# Side-chain changes in a minibinder against a mycobacterial hydrolase

A histidine stood out among the largely nonpolar side chains of one target helix, offering both a flat ring for packing and nitrogens for hydrogen bonding. It lay beside an open strand edge in the target, an AB hydrolase-1 domain-containing protein from Mycobacteriaceae. All structures and binding outcomes described here were computed, not measured.

Target sequence: MEYAPGRSIDLFGAPCDPTVLLWHGTQKDARRTVRTLANLLADRGLGVAVPDWDSHSDDGGRSDLLLSVDYARSWSEKPDGLVLVGWSLGGVAAAGLTMDAADHGLVLAHTVCLAGAFMVPDPISGTNVTDRLGGSRARYNASADRYEPADDPDTEGVADVVADHVATAAGVTQAG

Starting 63-residue binder: MKKYHVALETPQGITFIIEVELTKDEKEELKNLEVSLEDDEDSSPKQKKVKKKILKEYRKIFQ

Co-folded model of the target and the binder:
Amino acid sequence: MEYAPGRSIDLFGAPCDPTVLLWHGTQKDARRTVRTLANLLADRGLGVAVPDWDSHSDDGGRSDLLLSVDYARSWSEKPDGLVLVGWSLGGVAAAGLTMDAADHGLVLAHTVCLAGAFMVPDPISGTNVTDRLGGSRARYNASADRYEPADDPDTEGVADVVADHVATAAGVTQAG
Amino acid sequence: MKKYHVALETPQGITFIIEVELTKDEKEELKNLEVSLEDDEDSSPKQKKVKKKILKEYRKIFQ
């Protein structure tokens, strides 16, 4: 599938289920790097949209990310119930967009950030999300190192824990 | 009161972005506080109040 001309997106699960929009990290067009997580999310009864995006493009990937939101909302039968999940730089963008959601006319159900340091500019707004989060961010959080930041997001053990938390947040599994 | 966003990391290292209504004074307490789901016996009463607000919004995620 393409969410824009020449811009690929993989779809997992069904549009009638709560939809996860899953953003990979800084590597250009790297939807394959989060495919294991996408499959685990779909196994738990979620719809999952995984776009390629290019953080090294002239606009830092802003148009890619925003067009992928438009596509995921059009695909989902629950367009105001998107769960936004981002890895690394994709997590920085997810946090930034969540804070700016009203400016984009968006309603997001939940936002989850993985392996991200919020001390870099958000690809969508161009601003530093750390300043906007008020200092309670990963820089002071020793627990950000607990899940081994160098871990591949496709490592099944890490991806499995993430999928459980996201599925519980989305309401497709019981909260403990 | 105004709406602020907080990055709340779970014990598993997964971060949720949470929207919380805080007063200006409560927002200042957030700058001196690591946000955690665990009890912290060293927190001041004002810090405990802010943590309770944040945890309340976090728990709503799983309703």

The binder's second strand paired with target T111 and C113, its first strand lay against M99 and L133, and Q12 and I14 met the histidine, H165. Residues numbered up to 63 belong to the binder, and all higher numbers to the target. Each mutant was compared with the parent, the best design at that point.

## 1. A7->L and E9->Q

In the first strand, A7 packed against target L133, while E9 grazed N141. The pair was read as a probable loss in affinity. L7 additionally reached F118 and R137, and both new residues formed backbone hydrogen bonds within the target's 136–140 stretch. These added contacts did not explain the loss.

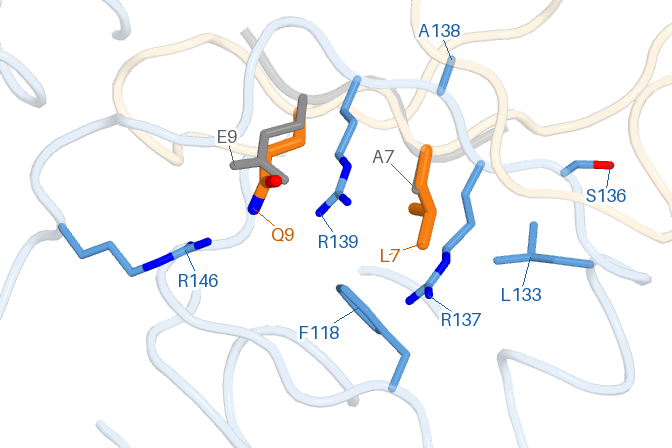
A7->L and E9->Q near target F118, L133 and R137, with old side chains gray, new ones orange and target residues blue. Here and below, any dashes link polar atoms that lie close in one sampled model; the description keeps to bonds found in a majority of the models.

## 2. E9->F

E9, with its marginal contact to N141, was next changed alone. The change pushed predicted binding downward. F9 packed against target R139, Y140 and S143, but a bulky ring may have been a poor fit for this rather polar stretch.

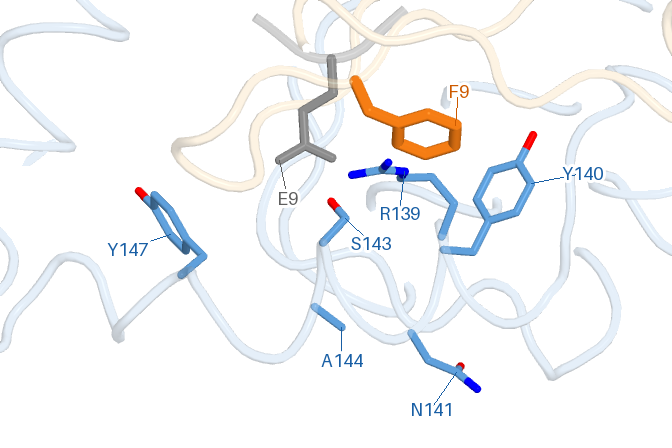
E9->F beside target R139, Y140 and S143.

## 3. I17->Q

I17, in the second strand, packed on target A95, T111 and C113 and paired its backbone with T111. Introducing glutamine gave a decline in predicted binding. The binder adopted a different pose, with Q17 bonded to the C113 backbone and lying against L114 and H165. A polar amide probably suited the original, largely nonpolar site poorly.

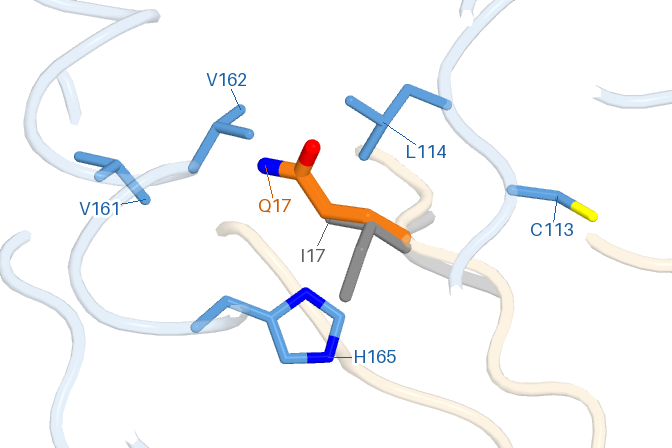
I17->Q near target C113, L114 and H165, with the old binder laid onto the new pose.

## 4. H5->M

H5, in the first strand, rested on target M99. The assessment of methionine here was a likely loss in affinity. M5 kept that contact, reached T98 and formed a backbone hydrogen bond with G134. The contacts offered no explanation, although a flexible chain may cost more to order than a ring.

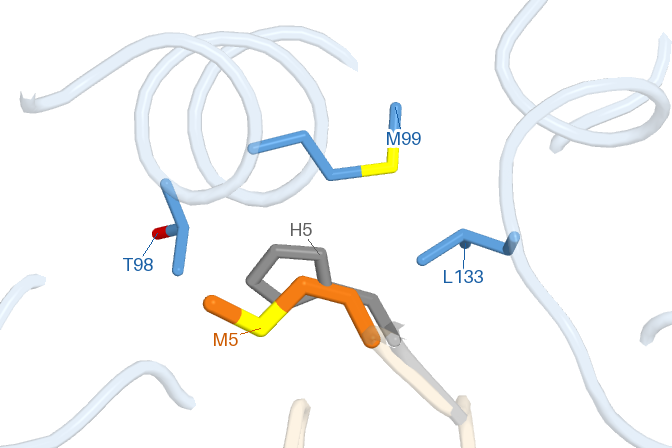
H5->M beside target T98 and M99.

## 5. I17->L and I61->T

I17 lay against target A95, T111 and C113, and I61, in the second helix, against H110 and A169. Together the changes drove predicted binding sharply downward. L17 traded C113 for T98 and L133, while T61 kept the same partners with less nonpolar surface. Either the loss of a strand-favoring β-branched residue at 17 or the added polarity at 61 could have been responsible.

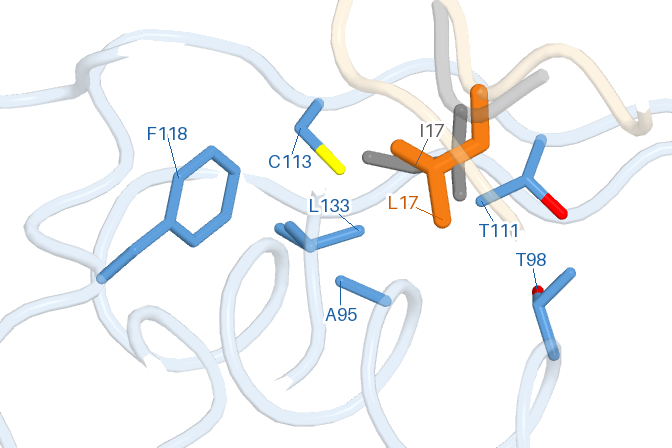
I17->L among target A95, T98, T111, C113 and L133.

## 6. E9->L

This mutant returned to E9 and its faint contact with N141. Introducing leucine improved predicted binding, and the mutant became the parent. L9 only brushed S143, while binder K27 gained a hydrogen bond to the target D131 backbone. The benefit was probably indirect, perhaps from replacing a charge with a moderately sized residue that sits well in a strand.

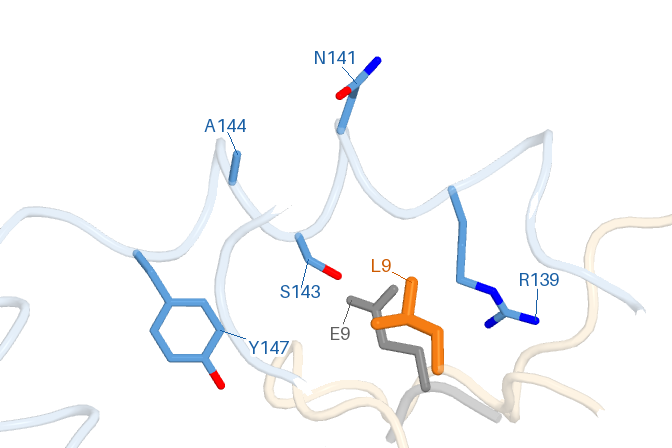
E9->L near target N141 and S143.

## 7. I61->K

I61 packed on target H110 and A169. For lysine, the reading was a probable loss in affinity. K61 held no stable contact, and although binder I14 and F16 found new partners, P11 lost a hydrogen bond to R146 and Q12 left H165. The charged chain presumably preferred solvent to the surface that isoleucine had covered.

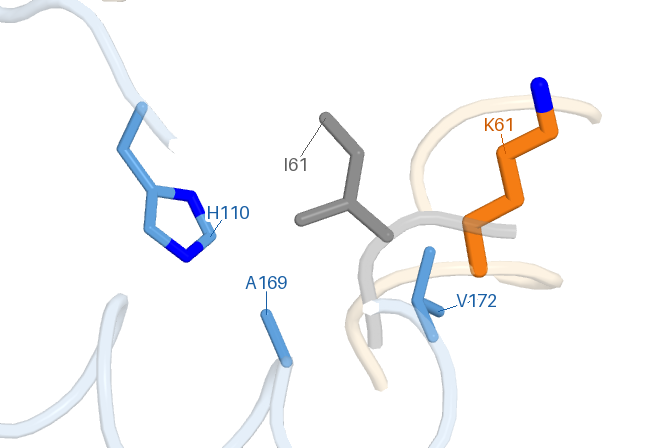
I61->K near target H110, A169 and V172.

## 8. F16->Y, L33->Y, E34->R and F62->I

F16 packed on target V112, and F62 on T168 and A169. In a binder loop, L33 grazed G135 and E34 touched A138. The set moved predicted binding downward. Y16 hydrogen-bonded to H165 and R34 to the R139 backbone, but the pose shifted, I62 lost A169, and H5 lost its backbone bond to G134. Those losses may have outweighed the new polar contacts.

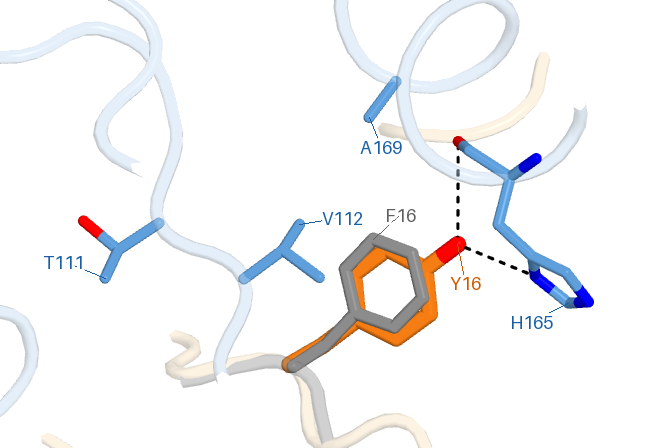
F16->Y beside target V112 and H165.

## 9. D25->E and F62->Y

D25, in the first helix, had no lasting target contact, whereas F62 lay on T168 and A169. Introducing both changes raised predicted binding, and both were carried forward. E25 remained off the interface. Y62 hydrogen-bonded to target H110 and packed on H110, H165 and A169. A hydroxyl able to engage histidine was the likelier source of the gain, though it was not tested alone.

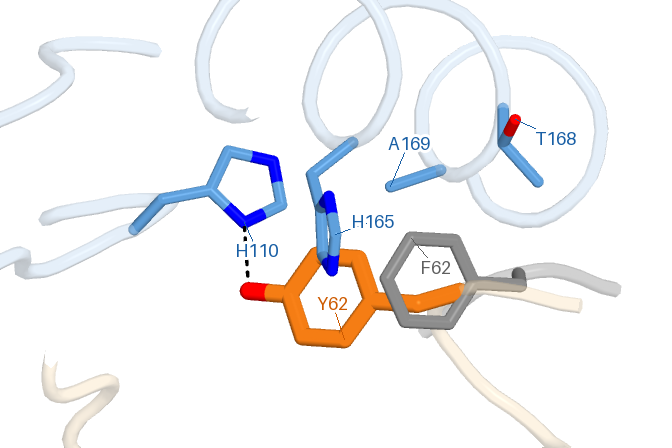
F62->Y among target H110, H165, T168 and A169.

## 10. H5->N, L9->I, G13->S and E34->R

H5 now touched target T98 and M99 and bonded to the G134 backbone. E34 packed on A138, while L9 and G13 only skimmed the 138–140 stretch. The combination was judged a probable loss in affinity. S13 gained a backbone bond to A115, but N5 retained only M99, and binder Q12 and F16 both left V161. Reduced packing was a plausible cause, not assignable to any single change.

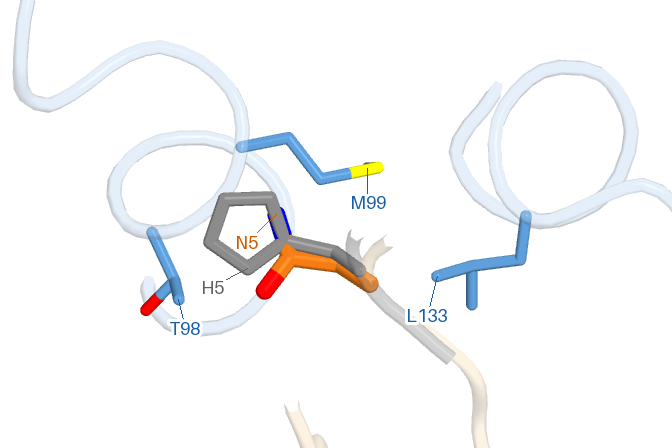
H5->N beside target T98 and M99.

## 11. G13->A, I14->M, I17->M and Y58->F

G13 grazed target Y140, I14 packed on L114, V158 and V161, and I17 sat among A95, T111, C113, F118 and L133. Y58, in the second helix, hydrogen-bonded to H165. These changes sent predicted binding steeply downward. In a shifted pose, M17 lost C113, F118 and L133, and F58, lacking the hydroxyl, left H165 for Y140. Losing that bond and both β-branched strand residues probably contributed.

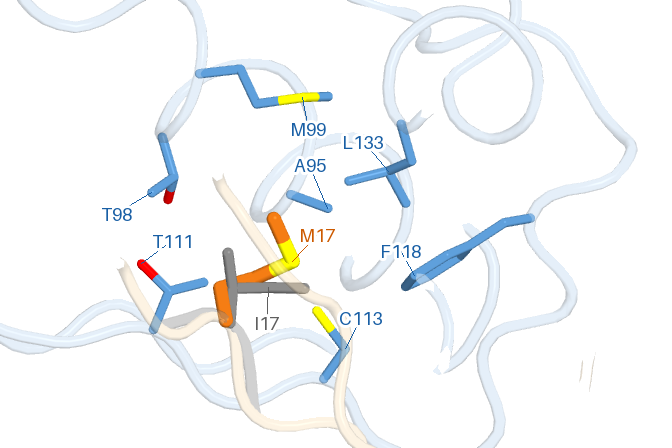
I17->M among target A95, M99, T111, C113 and F118.

## 12. H5->F, A7->V, K27->I and D40->I

H5 and A7 both bonded to the target G134 backbone, K27 bonded to that of D131, and D40 made no stable contact. Introducing the set caused a large decline in predicted binding. The binder docked differently, with F5 against A144, Y147, V158 and V161, V7 on N141, and I27 on A142. The added hydrophobic surface may have favored another arrangement over the original hydrogen-bonded one.

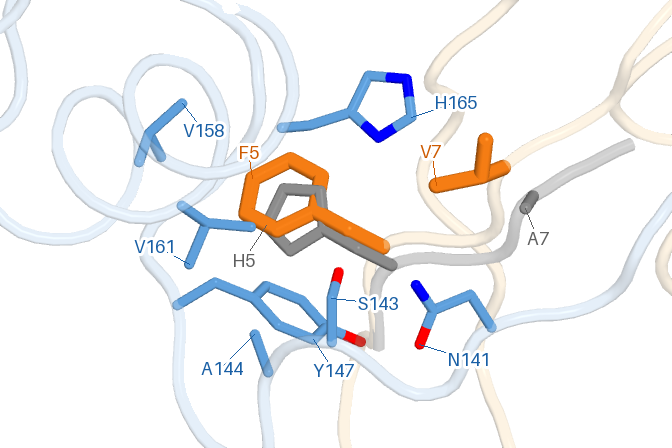
H5->F and A7->V near target N141, Y147, V158 and V161, with the old binder laid onto the new pose.

## 13. L8->V, T15->Y, L33->Y and E38->K

T15 paired with the target C113 backbone and packed on F118, and L33 bonded to the R137 backbone. L8 and E38 held no steady contacts. The reading was a probable gain in affinity, and this mutant became the parent. Y15 kept the pairing and covered both C113 and F118, while Y33 merely brushed the target and V8 and K38 stayed clear. Aromatic packing at 15 plausibly helped, although its effect was not isolated.

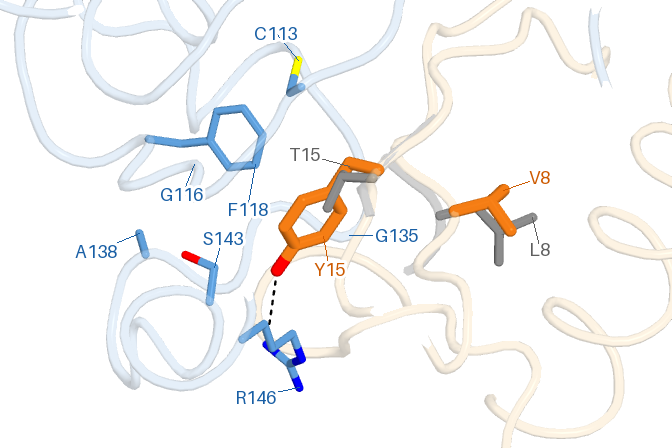
T15->Y and L8->V near target C113, G116 and F118.

## 14. G13->W, I14->T, F16->N and K27->H

I14 packed on target L114, V158 and V161, and F16 on V112, V161 and H165. K27 bonded to D131, and G13 had no stable partner. The changes pushed predicted binding far downward. W13 reached A142, R146 and Y147, and N16 hydrogen-bonded to H165, but neither T14 nor N16 covered V161. The K27 and Y58 hydrogen bonds also disappeared. Small polar residues probably matched the valine-rich surface poorly.

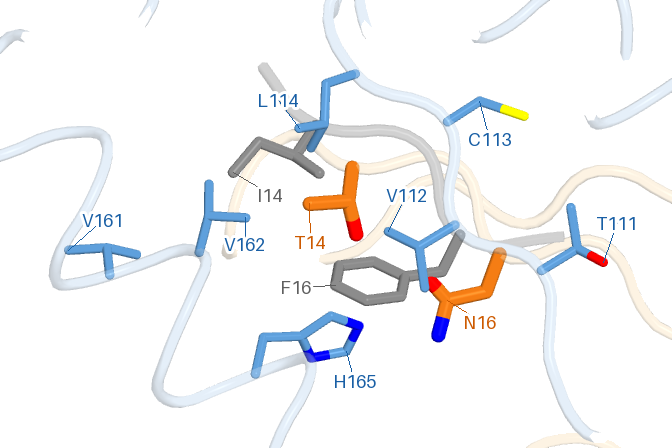
I14->T and F16->N near target V112, L114, V161 and H165.

## 15. F16->L, N32->E, Y33->T and Y62->T

F16 and Y62 both packed on target H165, and Y62 also bonded to H110. Y33 grazed G135 and R137, while N32 had no steady contact. Introducing these changes produced a steep decline in predicted binding. The pose shifted, L16 lost V161, T62 scarcely reached the target, and binder Y58 left H165. Removing the rings at 16 and 62 probably dismantled the aromatic cluster around that histidine.

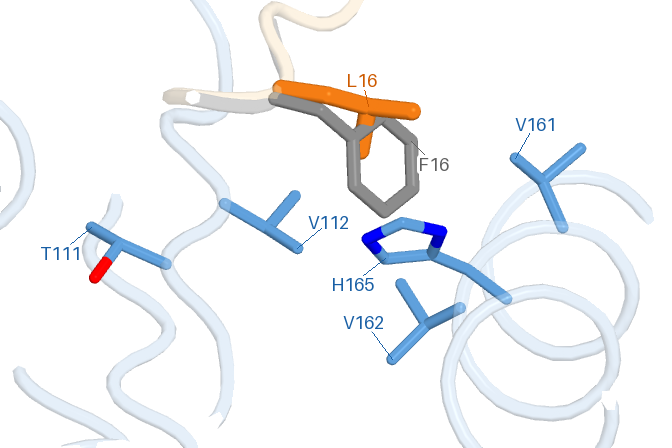
F16->L beside target V112, V161 and H165.

## 16. A7->L, L9->K, Y15->R and F16->P

A7 touched target L133 and G134, L9 had no stable contact, and Y15 and F16 packed on either side of the paired strands. The assessment was a probable large loss in affinity. No reliable pose emerged, so new contacts could not be assigned. Proline, which lacks a backbone NH and distorts strands, was a likely contributor.

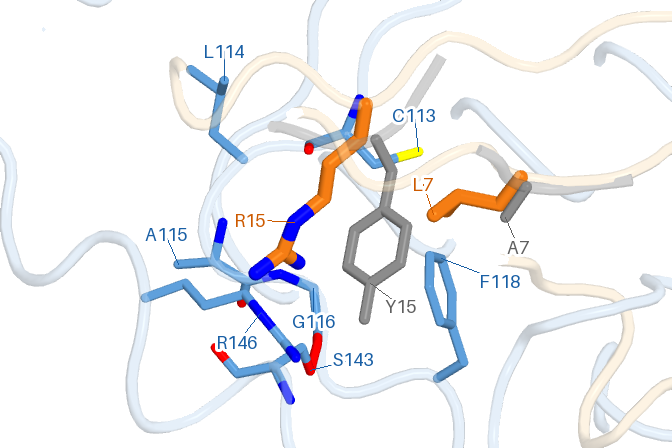
Y15->R and A7->L near target C113, F118 and R146, with the mutant laid onto the parent's pose.

## 17. Y15->T, K27->L, K38->D and Y62->F

Y15 covered target C113 and F118, K27 bonded to D131, Y62 bonded to H110, and K38 lay off the interface. The set moved predicted binding downward. In a shifted pose, T15 still touched C113 and F118, but F62 fell back to T168 and A169, and the hydrogen bonds from K27 and Y58 were lost. This was consistent with a role for the Y62 hydroxyl, without proving it.

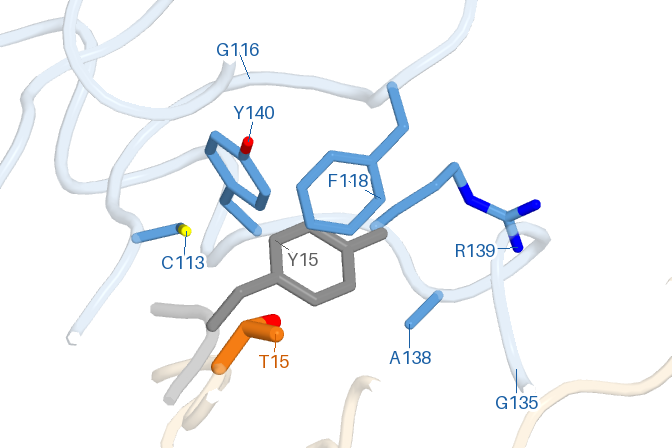
Y15->T beside target C113, F118 and Y140.

## 18. F16->R and E34->M

F16 spanned target V112, V161 and H165, while E34 barely met G135 and R137. Introducing the pair led to a large decline in predicted binding. R16 bonded to the H165 backbone but left both valines, and binder Y58 lost H165. M34 packed on R139 and Y140. A charged group on the nonpolar patch was the more likely liability.

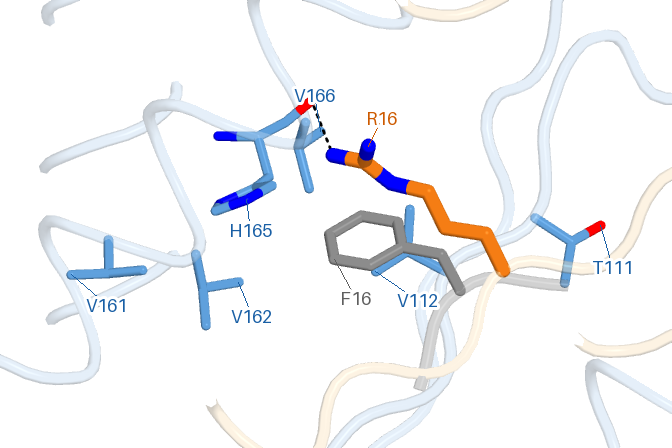
F16->R near target V112, V161 and H165.

## Final design and target preferences

Mutant 13 was the best overall and was predicted to bind far better than the start, with a confidently modelled interface. It carried L8->V, E9->L, T15->Y, D25->E, L33->Y, E38->K and F62->Y.

Final sequence: MKKYHVAVLTPQGIYFIIEVELTKEEKEELKNYEVSLKDDEDSSPKQKKVKKKILKEYRKIYQ

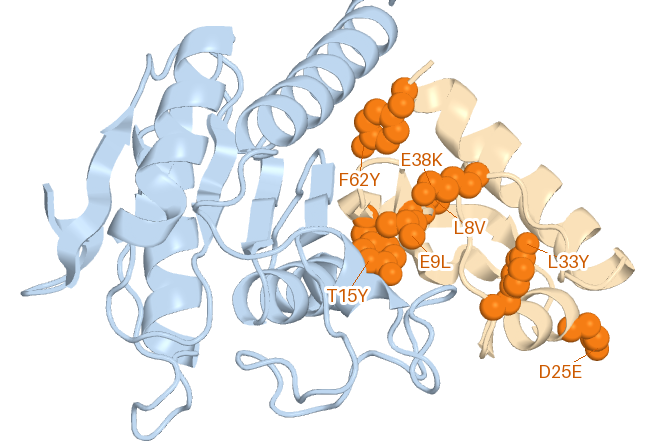
The final complex, with the target pale blue, the binder pale orange and side chains that differ from the start as orange spheres.

The predictions favored a binder strand paired with target T111 and C113, carrying β-branched hydrophobic residues at 14 and 17, phenylalanine at 16 over V112 and V161, and tyrosine at 15 against F118. They also favored tyrosines at 58 and 62, hydrogen-bonded to target H165 and H110. On the other flank, H5 and a small A7 paired with G134, and K27 reached the D131 backbone. Leucine was preferred at 9 and isoleucine at 61, although neither held a firm contact in the final model. Only the preferences at 5, 9, 17 and 61 had support from single changes.

The predictions disfavored polar or charged residues at 14, 16, 17 and 61, proline in the pairing strand, and loss of the rings around H165. Extra contacts with the target's 136–147 stretch repeatedly appeared in mutants predicted to bind less well, so a larger footprint was not in itself an advantage.